# Substitutions in a minibinder against a nuclear transport factor 2 family protein

The target, a nuclear transport factor 2 family protein from Alphaproteobacteria: MRFGIAWMGAIFVLCNFTASHAEGARESDPVAVARSFFGAWATSSVDDLMAFMASDALVVSSGGLRLTGDAGLRRAFGGLKGLQNREYEVRPDGDKVAAHGKTWGYVPYVELDVEPGEWDSSIVVKNGRIEYFEWYYTPEFNTRLERACLQKPDYVIAGRRCLDFLAQAKAHTESARHK

The starting binder, 71 residues long: LNENGKTPVQQEIEDAFQDMFNELTNIRGEMLAAVKSADISDEEKAAQLEKIRATFKGMFDALLDLQAKFQ

Backbone model:
């Protein structure tokens, strides 16, 4: 057992060297950059997530909050790092990148029993860096969150009562889907 | 005013509150994870989870009340 596993392990390590080619900052393909970005949340530091971002990047949160600058982006990624994106798809959308996916590990959604957060995203990549990153929840997820908020109206999400957070998220979903 | 309709001072105050809310949320998450992974009965887990929930509710309520004074 040890012998066969060790040889296959060495081969696997060598093959994985080329798989790491898609490190976000060096990759010029916008779809590959965005895919690497979404994959990086689970294991990356805030510094590593910032390395995906252009210096003038704009992030629009699920509630429609516009975040810019080093401090604003670091604050956003402080809330996103460690979250696991699964079942995400990333595709070209004209001069943008569109994504759809599911996220686990966000403590409020774990506690409210509404996981996964299911979202759509619009991303602009230029020169291998993200210039624009927006995400918003699906109507189906917002309905599930609404049911949980009605059962626990005093629950606080991101500095707001549950229904107030949801109202912002629903407004952003409606605005983003009609663009 | 900035892109969120806030003055620089208003934005700094809002950011400080967001940092506090984020920190408390992370601490609660760590405590919940520790209880869930503990080798204790389901009944003791439920009691500890309720204690954590009630304690953090009090802290979040106080923080929201404080934040409201700067509106």
């Amino acid at each position: 057992m040890r012998f066969g596993i060790a040889w296959m392990g060495a081969i696997f390590v060598l093959c994985n060297f080329t798989a790491s080619h898609a490190e976000g900052a060096r990759e010029s393909d916008p779809v590959a950059v965005a895919r690497s970005f979404f994959g990086a949340w689970a294991t990356s530091s805030v510094d590593d997530l910032m390395a995906f971002m252009a210096s003038d990047a704009l992030v629009v949160s699920s509630g429609g909050l516009r975040l810019t600058g080093d401090a604003g982006l670091r604050r956003a990624f402080g809330g996103l790092k460690g979250l696991q994106n699964r079942e995400y798809e990333v595709r070209p959308d004209g001069d943008k990148v569109a994504a759809h996916g599911k996220t686990w590990g966000y403590v409020p959604y774990v506690e409210l029993d509404v996981e996964p957060g299911e979202w759509d995203s619009s991303i602009v990549v230029k020169n291998g860096r993200i210039e624009y990153f927006e995400w918003y929840y699906t109507p189906e997820f917002n309905t599930r969150l609404e049911r949980a908020c009605l059962q626990k109206p005093d629950y606080v999400i991101a500095g707001r009562r549950c229904l107030d957070f949801l109202a912002q998220a629903k407004a952003h979903t409606e605005s983003a889907r009609h663009k | 005013l900035n892109e969120n309709g806030k003055t620089p001072v208003q934005q700094e105050i809002e950011d400080a509150f967001q940092d506090m809310f984020n920190e408390l949320t992370n601490i609660r998450g760590e405590m919940l994870a520790a209880v869930k992974s503990a080798d204790i009965s389901d009944e003791e887990k439920a009691a500890q989870l309720e204690k954590i929930r009630a304690t953090f509710k009090g802290m979040f309520d106080a923080l929201l009340d404080l934040q409201a004074k700067f509106q």

The site ran from the target's strand residues L65 and R66, past helical R75, V107, P108 and E111, to a loop spanning D154 to R161. The binder met the strand with its N-terminal loop and the rest with two helices. All structures and changes in binding described here came from computation, not measurement.

## 1. N22E

Introducing N22E improved predicted binding, and it was carried forward. In helix 1, asparagine had grazed the target's R75, whereas glutamate lightly touched G78 and G79. Its extra length may have helped it reach the exposed backbone of those glycines.

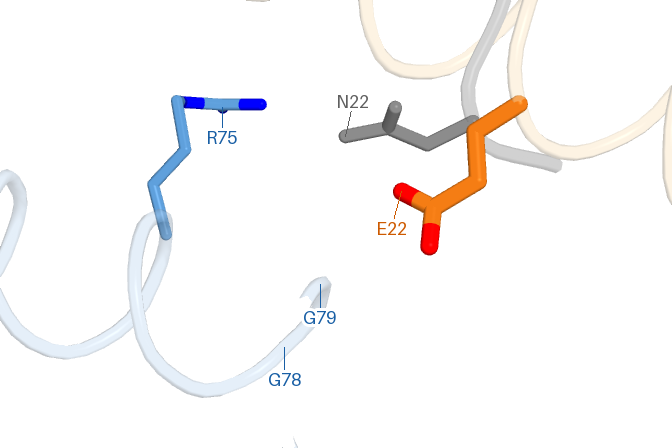
N22E with the old side chain in gray, the new one in orange, and target residues R75, G78 and G79 in blue. Throughout, dashed lines are the polar contacts of just the one model drawn; only those that persist from model to model count as bonds in the text.

## 2. K57H

For K57H, the computed verdict was a large loss. Both residues packed against the target's D154 from helix 2, so the contacts alone did not explain it. Histidine is shorter and mostly uncharged, and probably complemented the aspartate less well.

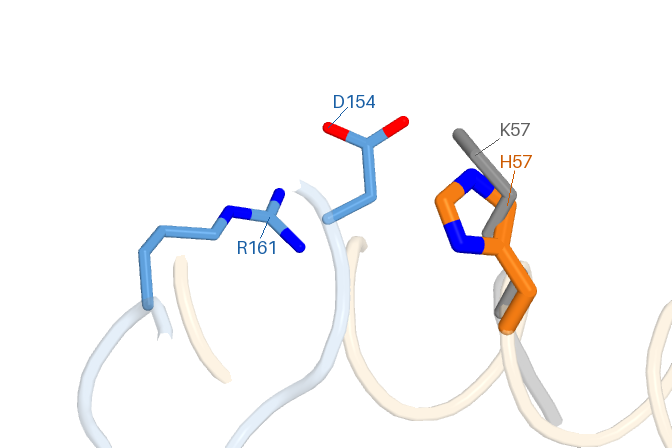
K57H with target residues D154 and R161.

## 3. F21N/G29M/Q67N

The predicted effect of F21N/G29M/Q67N was strongly detrimental, and the binder could no longer be placed reliably. F21 had rested on the target's V156 and G159, G29 had made a backbone hydrogen bond to E111, and Q67 had brushed G159. Losing the aromatic ring or crowding the glycine position could have hurt, but neither was tested alone.

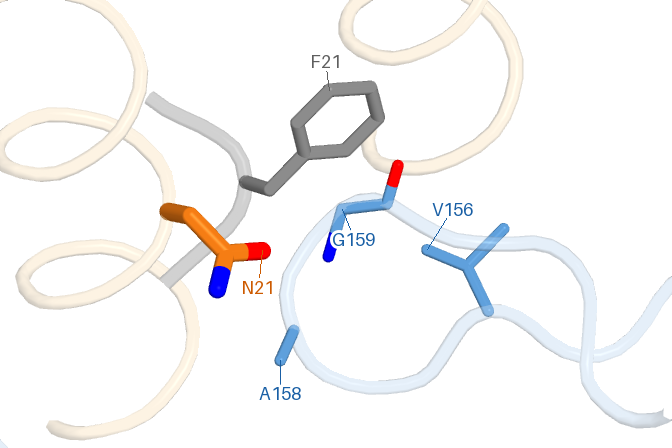
F21N with target residues V156, A158 and G159.

## 4. E22D/R28E/L64Q

Modeling suggested that E22D/R28E/L64Q cost the binder much of its affinity, leaving its position uncertain. The variant shortened E22, put a polar group where L64 had packed on the target's R161, and reversed the charge of R28, which had bonded to E111 and Y155. Repulsion from E111 was a plausible cause, though the three substitutions shared the result.

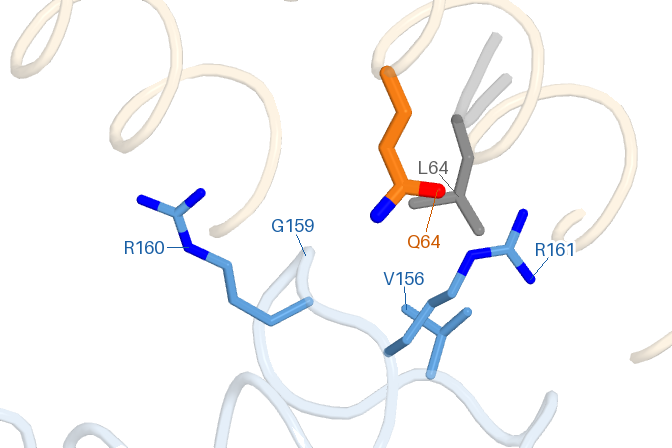
L64Q with target residues V156, G159, R160 and R161.

## 5. N4W

Placing N4W in the N-terminal loop severely impaired predicted binding. Tryptophan kept asparagine's packing on the target's L65 and R66 and its hydrogen bond to the R66 backbone, and added contact with L67. However, the binder's E3 stopped packing on R66, suggesting that the bulky ring disturbed the loop.

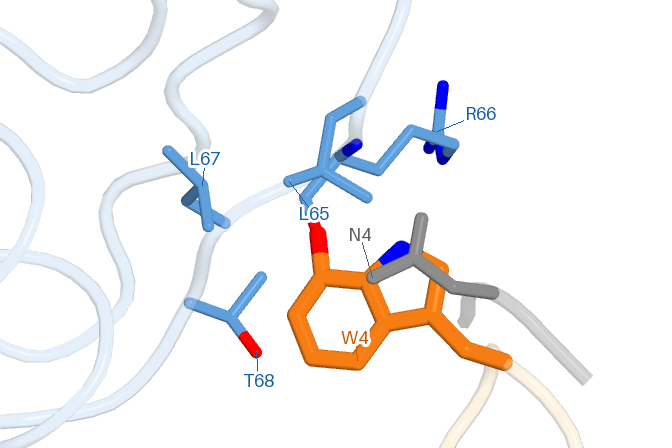
N4W with target residues L65, R66, L67 and T68.

## 6. L32M

The computed verdict on L32M was neutral, and it was not kept. Methionine, like leucine, only skimmed the target's E111 from helix 1. The binder's R28 gained packing on E111, to no evident benefit.

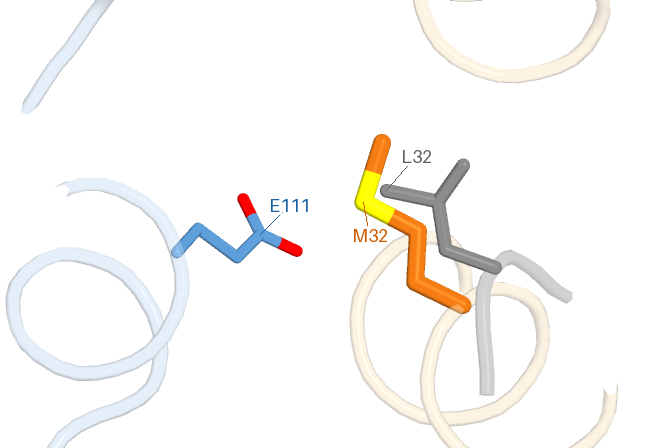
L32M with target residue E111.

## 7. N4Y

The effect of N4Y on predicted binding was detrimental. Tyrosine packed on the target's R66 and L67 instead of L65 and R66, and the hydrogen bond moved to the backbone of T68. The binder's E3 again lost its packing on R66, so large aromatics seemed to suit this loop poorly.

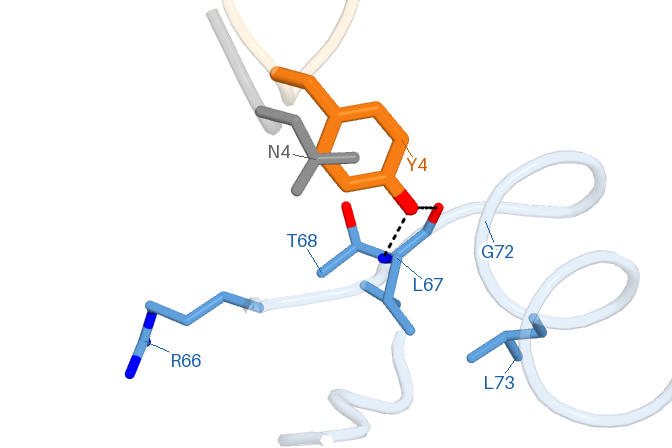
N4Y, with the old binder laid onto the new pose, and target residues R66, L67, T68, G72 and L73.

## 8. F60M

Modeling suggested that the binder gained affinity with F60M, which joined N22E in the best design so far. Both side chains packed on the target's V156 from helix 2. The contacts showed no reason for the gain, though flexible methionine may have fitted the valine better than a rigid ring did.

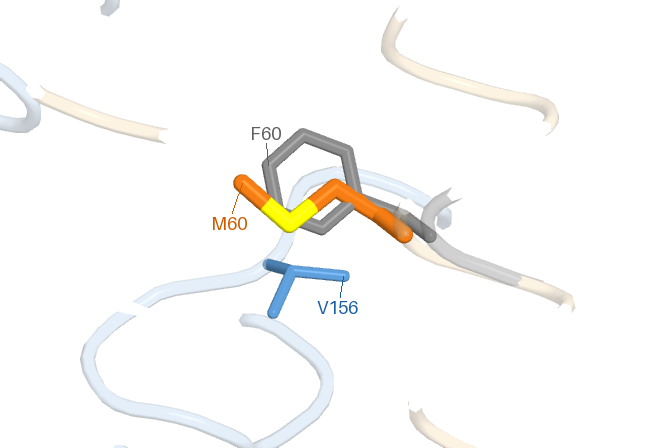
F60M with target residue V156.

## 9. N26P

Once introduced, N26P sharply weakened predicted binding. The light touch of N26 on the target's V107 disappeared. The binder's R28 gained packing on E111, but E3 and N4 stopped packing on R66, and D15 lost a backbone hydrogen bond with R75. Proline lacks the amide hydrogen a helix needs, so it probably distorted helix 1.

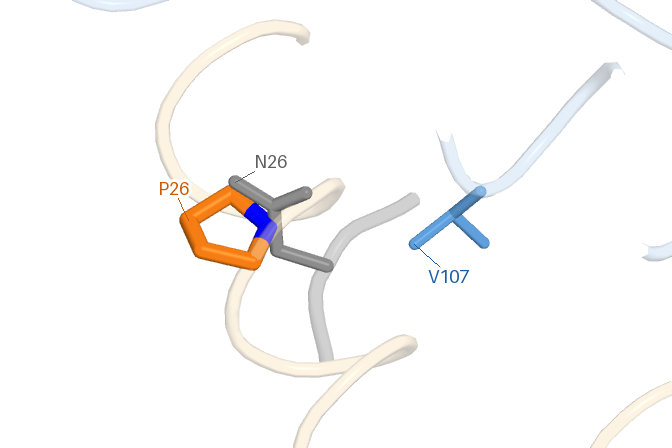
N26P with target residue V107.

## 10. R28K/L32M/Q67R

For R28K/L32M/Q67R, the computed verdict was a gain, and all three were carried forward. K28 kept the salt bridge to the target's E111 and packed against it, but gave up arginine's packing and hydrogen bond with Y155. M32 now packed on E111 too. In helix 2, R67 hydrogen-bonded to the backbone of G159, which glutamine had only grazed.

These contacts apparently outweighed the loss of the binder's N4 packing on L65 and R66, and of the backbone hydrogen bond between D15 and R75. L32M had been neutral alone in an earlier design, and no single substitution could take the credit.

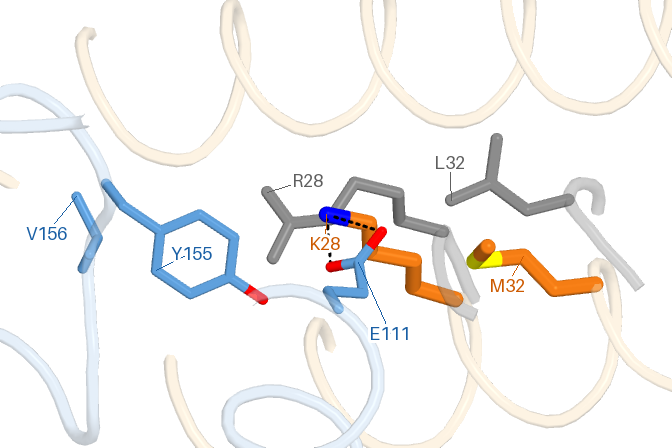
R28K and L32M with target residues E111, Y155 and V156.

## 11. G58D

The predicted effect of G58D was neutral, so it was dropped. Neither residue at this helix 2 position made lasting contact with the target, leaving the new charge without a partner there.

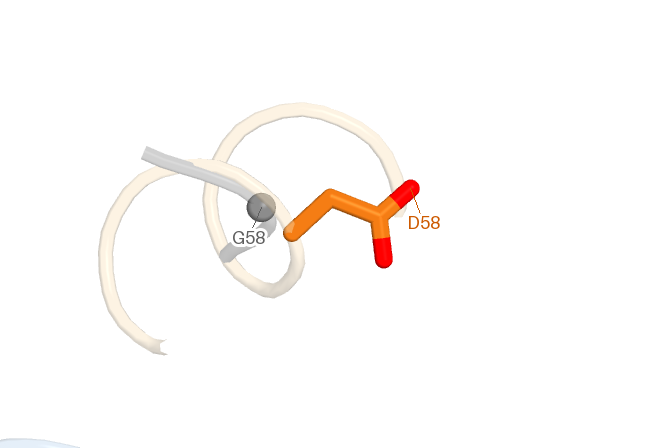
G58D, with no target residue close enough to draw.

## 12. T55I

Modeling suggested that the binder retained its affinity with T55I, which was not kept. This helix 2 position stayed clear of the target. The binder's Q18 lost its hydrogen bond to the backbone of A158, at no apparent cost.

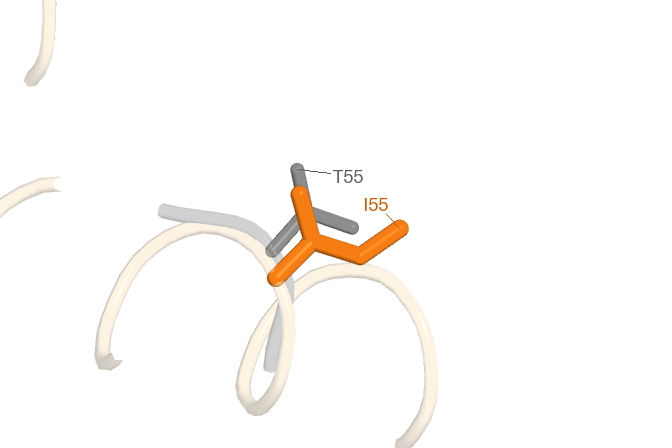
T55I, with no target residue close enough to draw.

## 13. I13L

Introducing I13L had essentially no effect on predicted binding, and I13 stayed. It exchanged hydrophobic isomers at a helix 1 position where neither engaged the target.

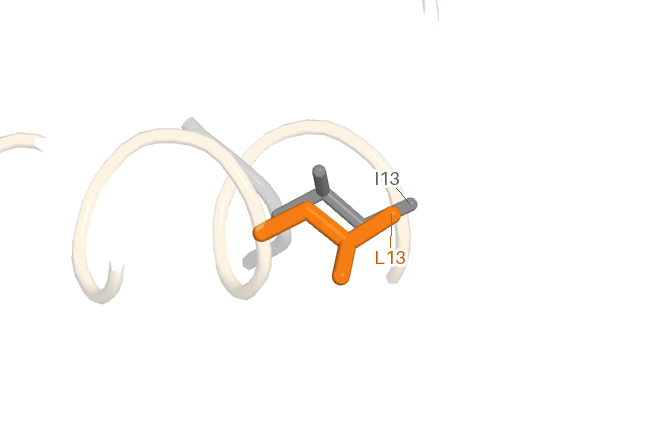
I13L, with no target residue close enough to draw.

## 14. L1M/I13L/T55I

The computed verdict on L1M/I13L/T55I was neutral, and none was adopted. Combining two neutral helix substitutions with one at the N-terminus created no stable target contact at any of the three positions.

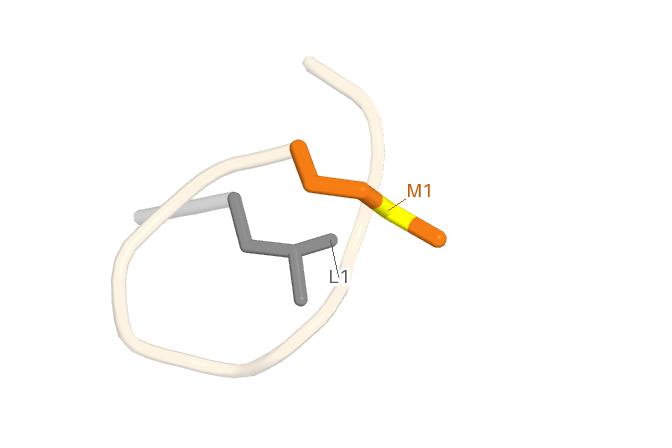
L1M, with no target residue close enough to draw.

## 15. E3G/M60L/R67V

The predicted effect of E3G/M60L/R67V was strongly detrimental. G3 lost glutamate's salt bridge to the target's R66, and V67 lost arginine's hydrogen bond to G159. L60 still packed on V156, joined by the binder's L64, while Q18 let go of A158. The missing bonds at positions 3 and 67 were likely causes, but a poorer fit of leucine could not be excluded.

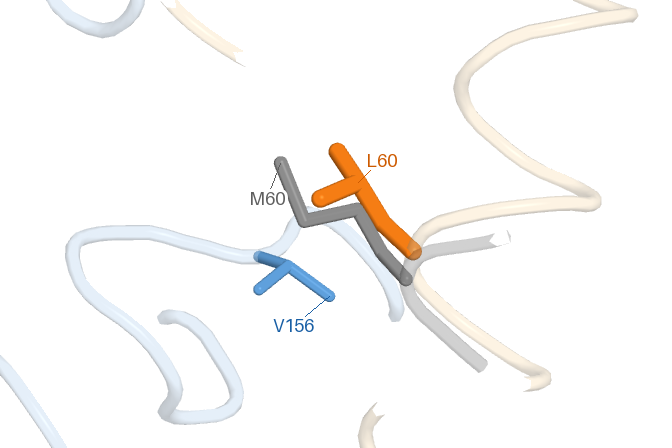
M60L with target residue V156.

## 16. E12L

Modeling suggested that affinity held steady with E12L, which was set aside. Neither side chain engaged the target from this helix 1 position. The binder's Q18 again lost its bond to A158, suggesting that this bond mattered little.

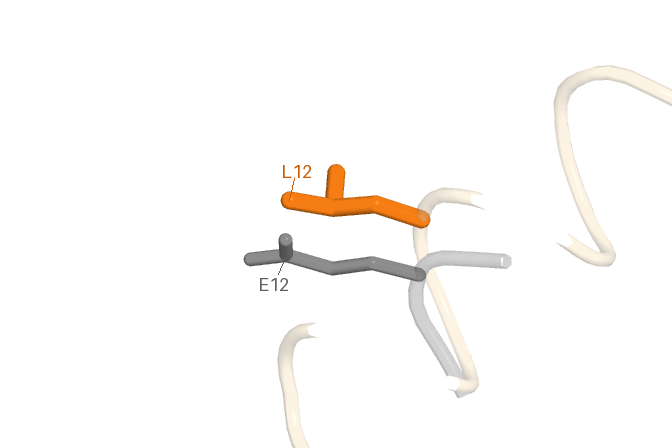
E12L, with no target residue close enough to draw.

## 17. A47K

Introducing A47K left predicted binding about the same, and it was not kept. Like alanine, lysine found no steady partner on the target from this part of helix 2.

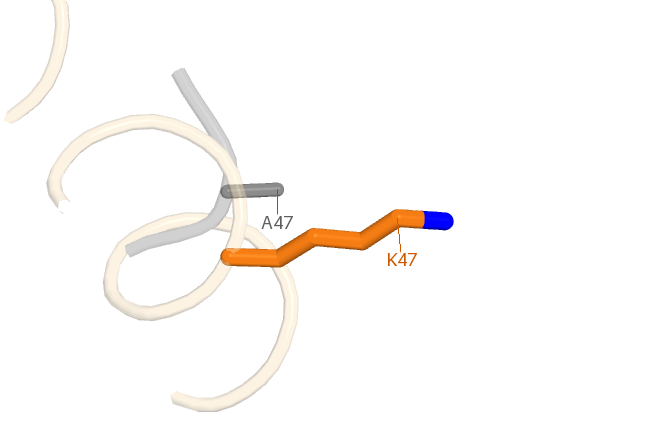
A47K, with no target residue close enough to draw.

## The overall best design

The best design carried N22E/R28K/L32M/F60M/Q67R and was predicted to bind far better than the start, with a confidently modeled interface.

Its sequence: LNENGKTPVQQEIEDAFQDMFEELTNIKGEMMAAVKSADISDEEKAAQLEKIRATFKGMMDALLDLRAKFQ

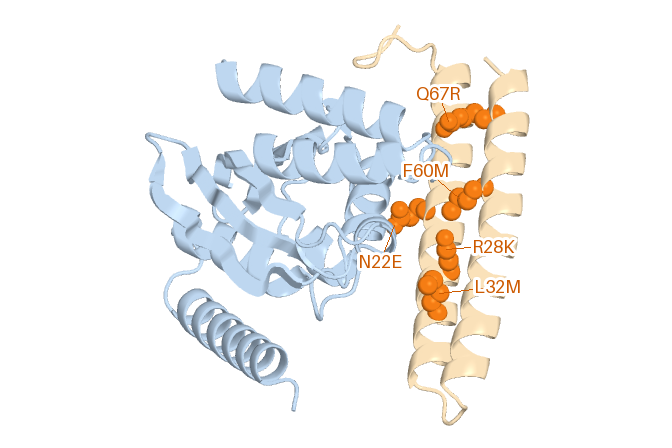
The final complex, with the target in pale blue, the binder in pale orange and the changed side chains as orange spheres.

## What this target wants from a binder

The predictions favored complementary charges along the site. The binder's acidic E3 paired with the target's R66, D15 and D19 with R75, and D61 with R161. Its basic K28 and R53 paired with E111, and lysine at 57 did far better than histidine beside D154. Long polar side chains reached the target's backbone, E22 bonding to G79 and R67 to G159.

Between these, the models favored close packing: the binder's F21 and M60 on V156, T25 on V107 and P108, M32 on E111, and L64 on R161. Only N22E and F60M were shown to improve the prediction individually.

The predictions argued against large aromatics at binder position 4 and proline within helix 1. Less certainly, because they came in combinations, they disfavored an acid at 28, polar replacements for F21 or L64, and short nonpolar residues at 3 and 67. The substitutions tried away from the interface, at 1, 12, 13, 47, 55 and 58, brought no predicted gain.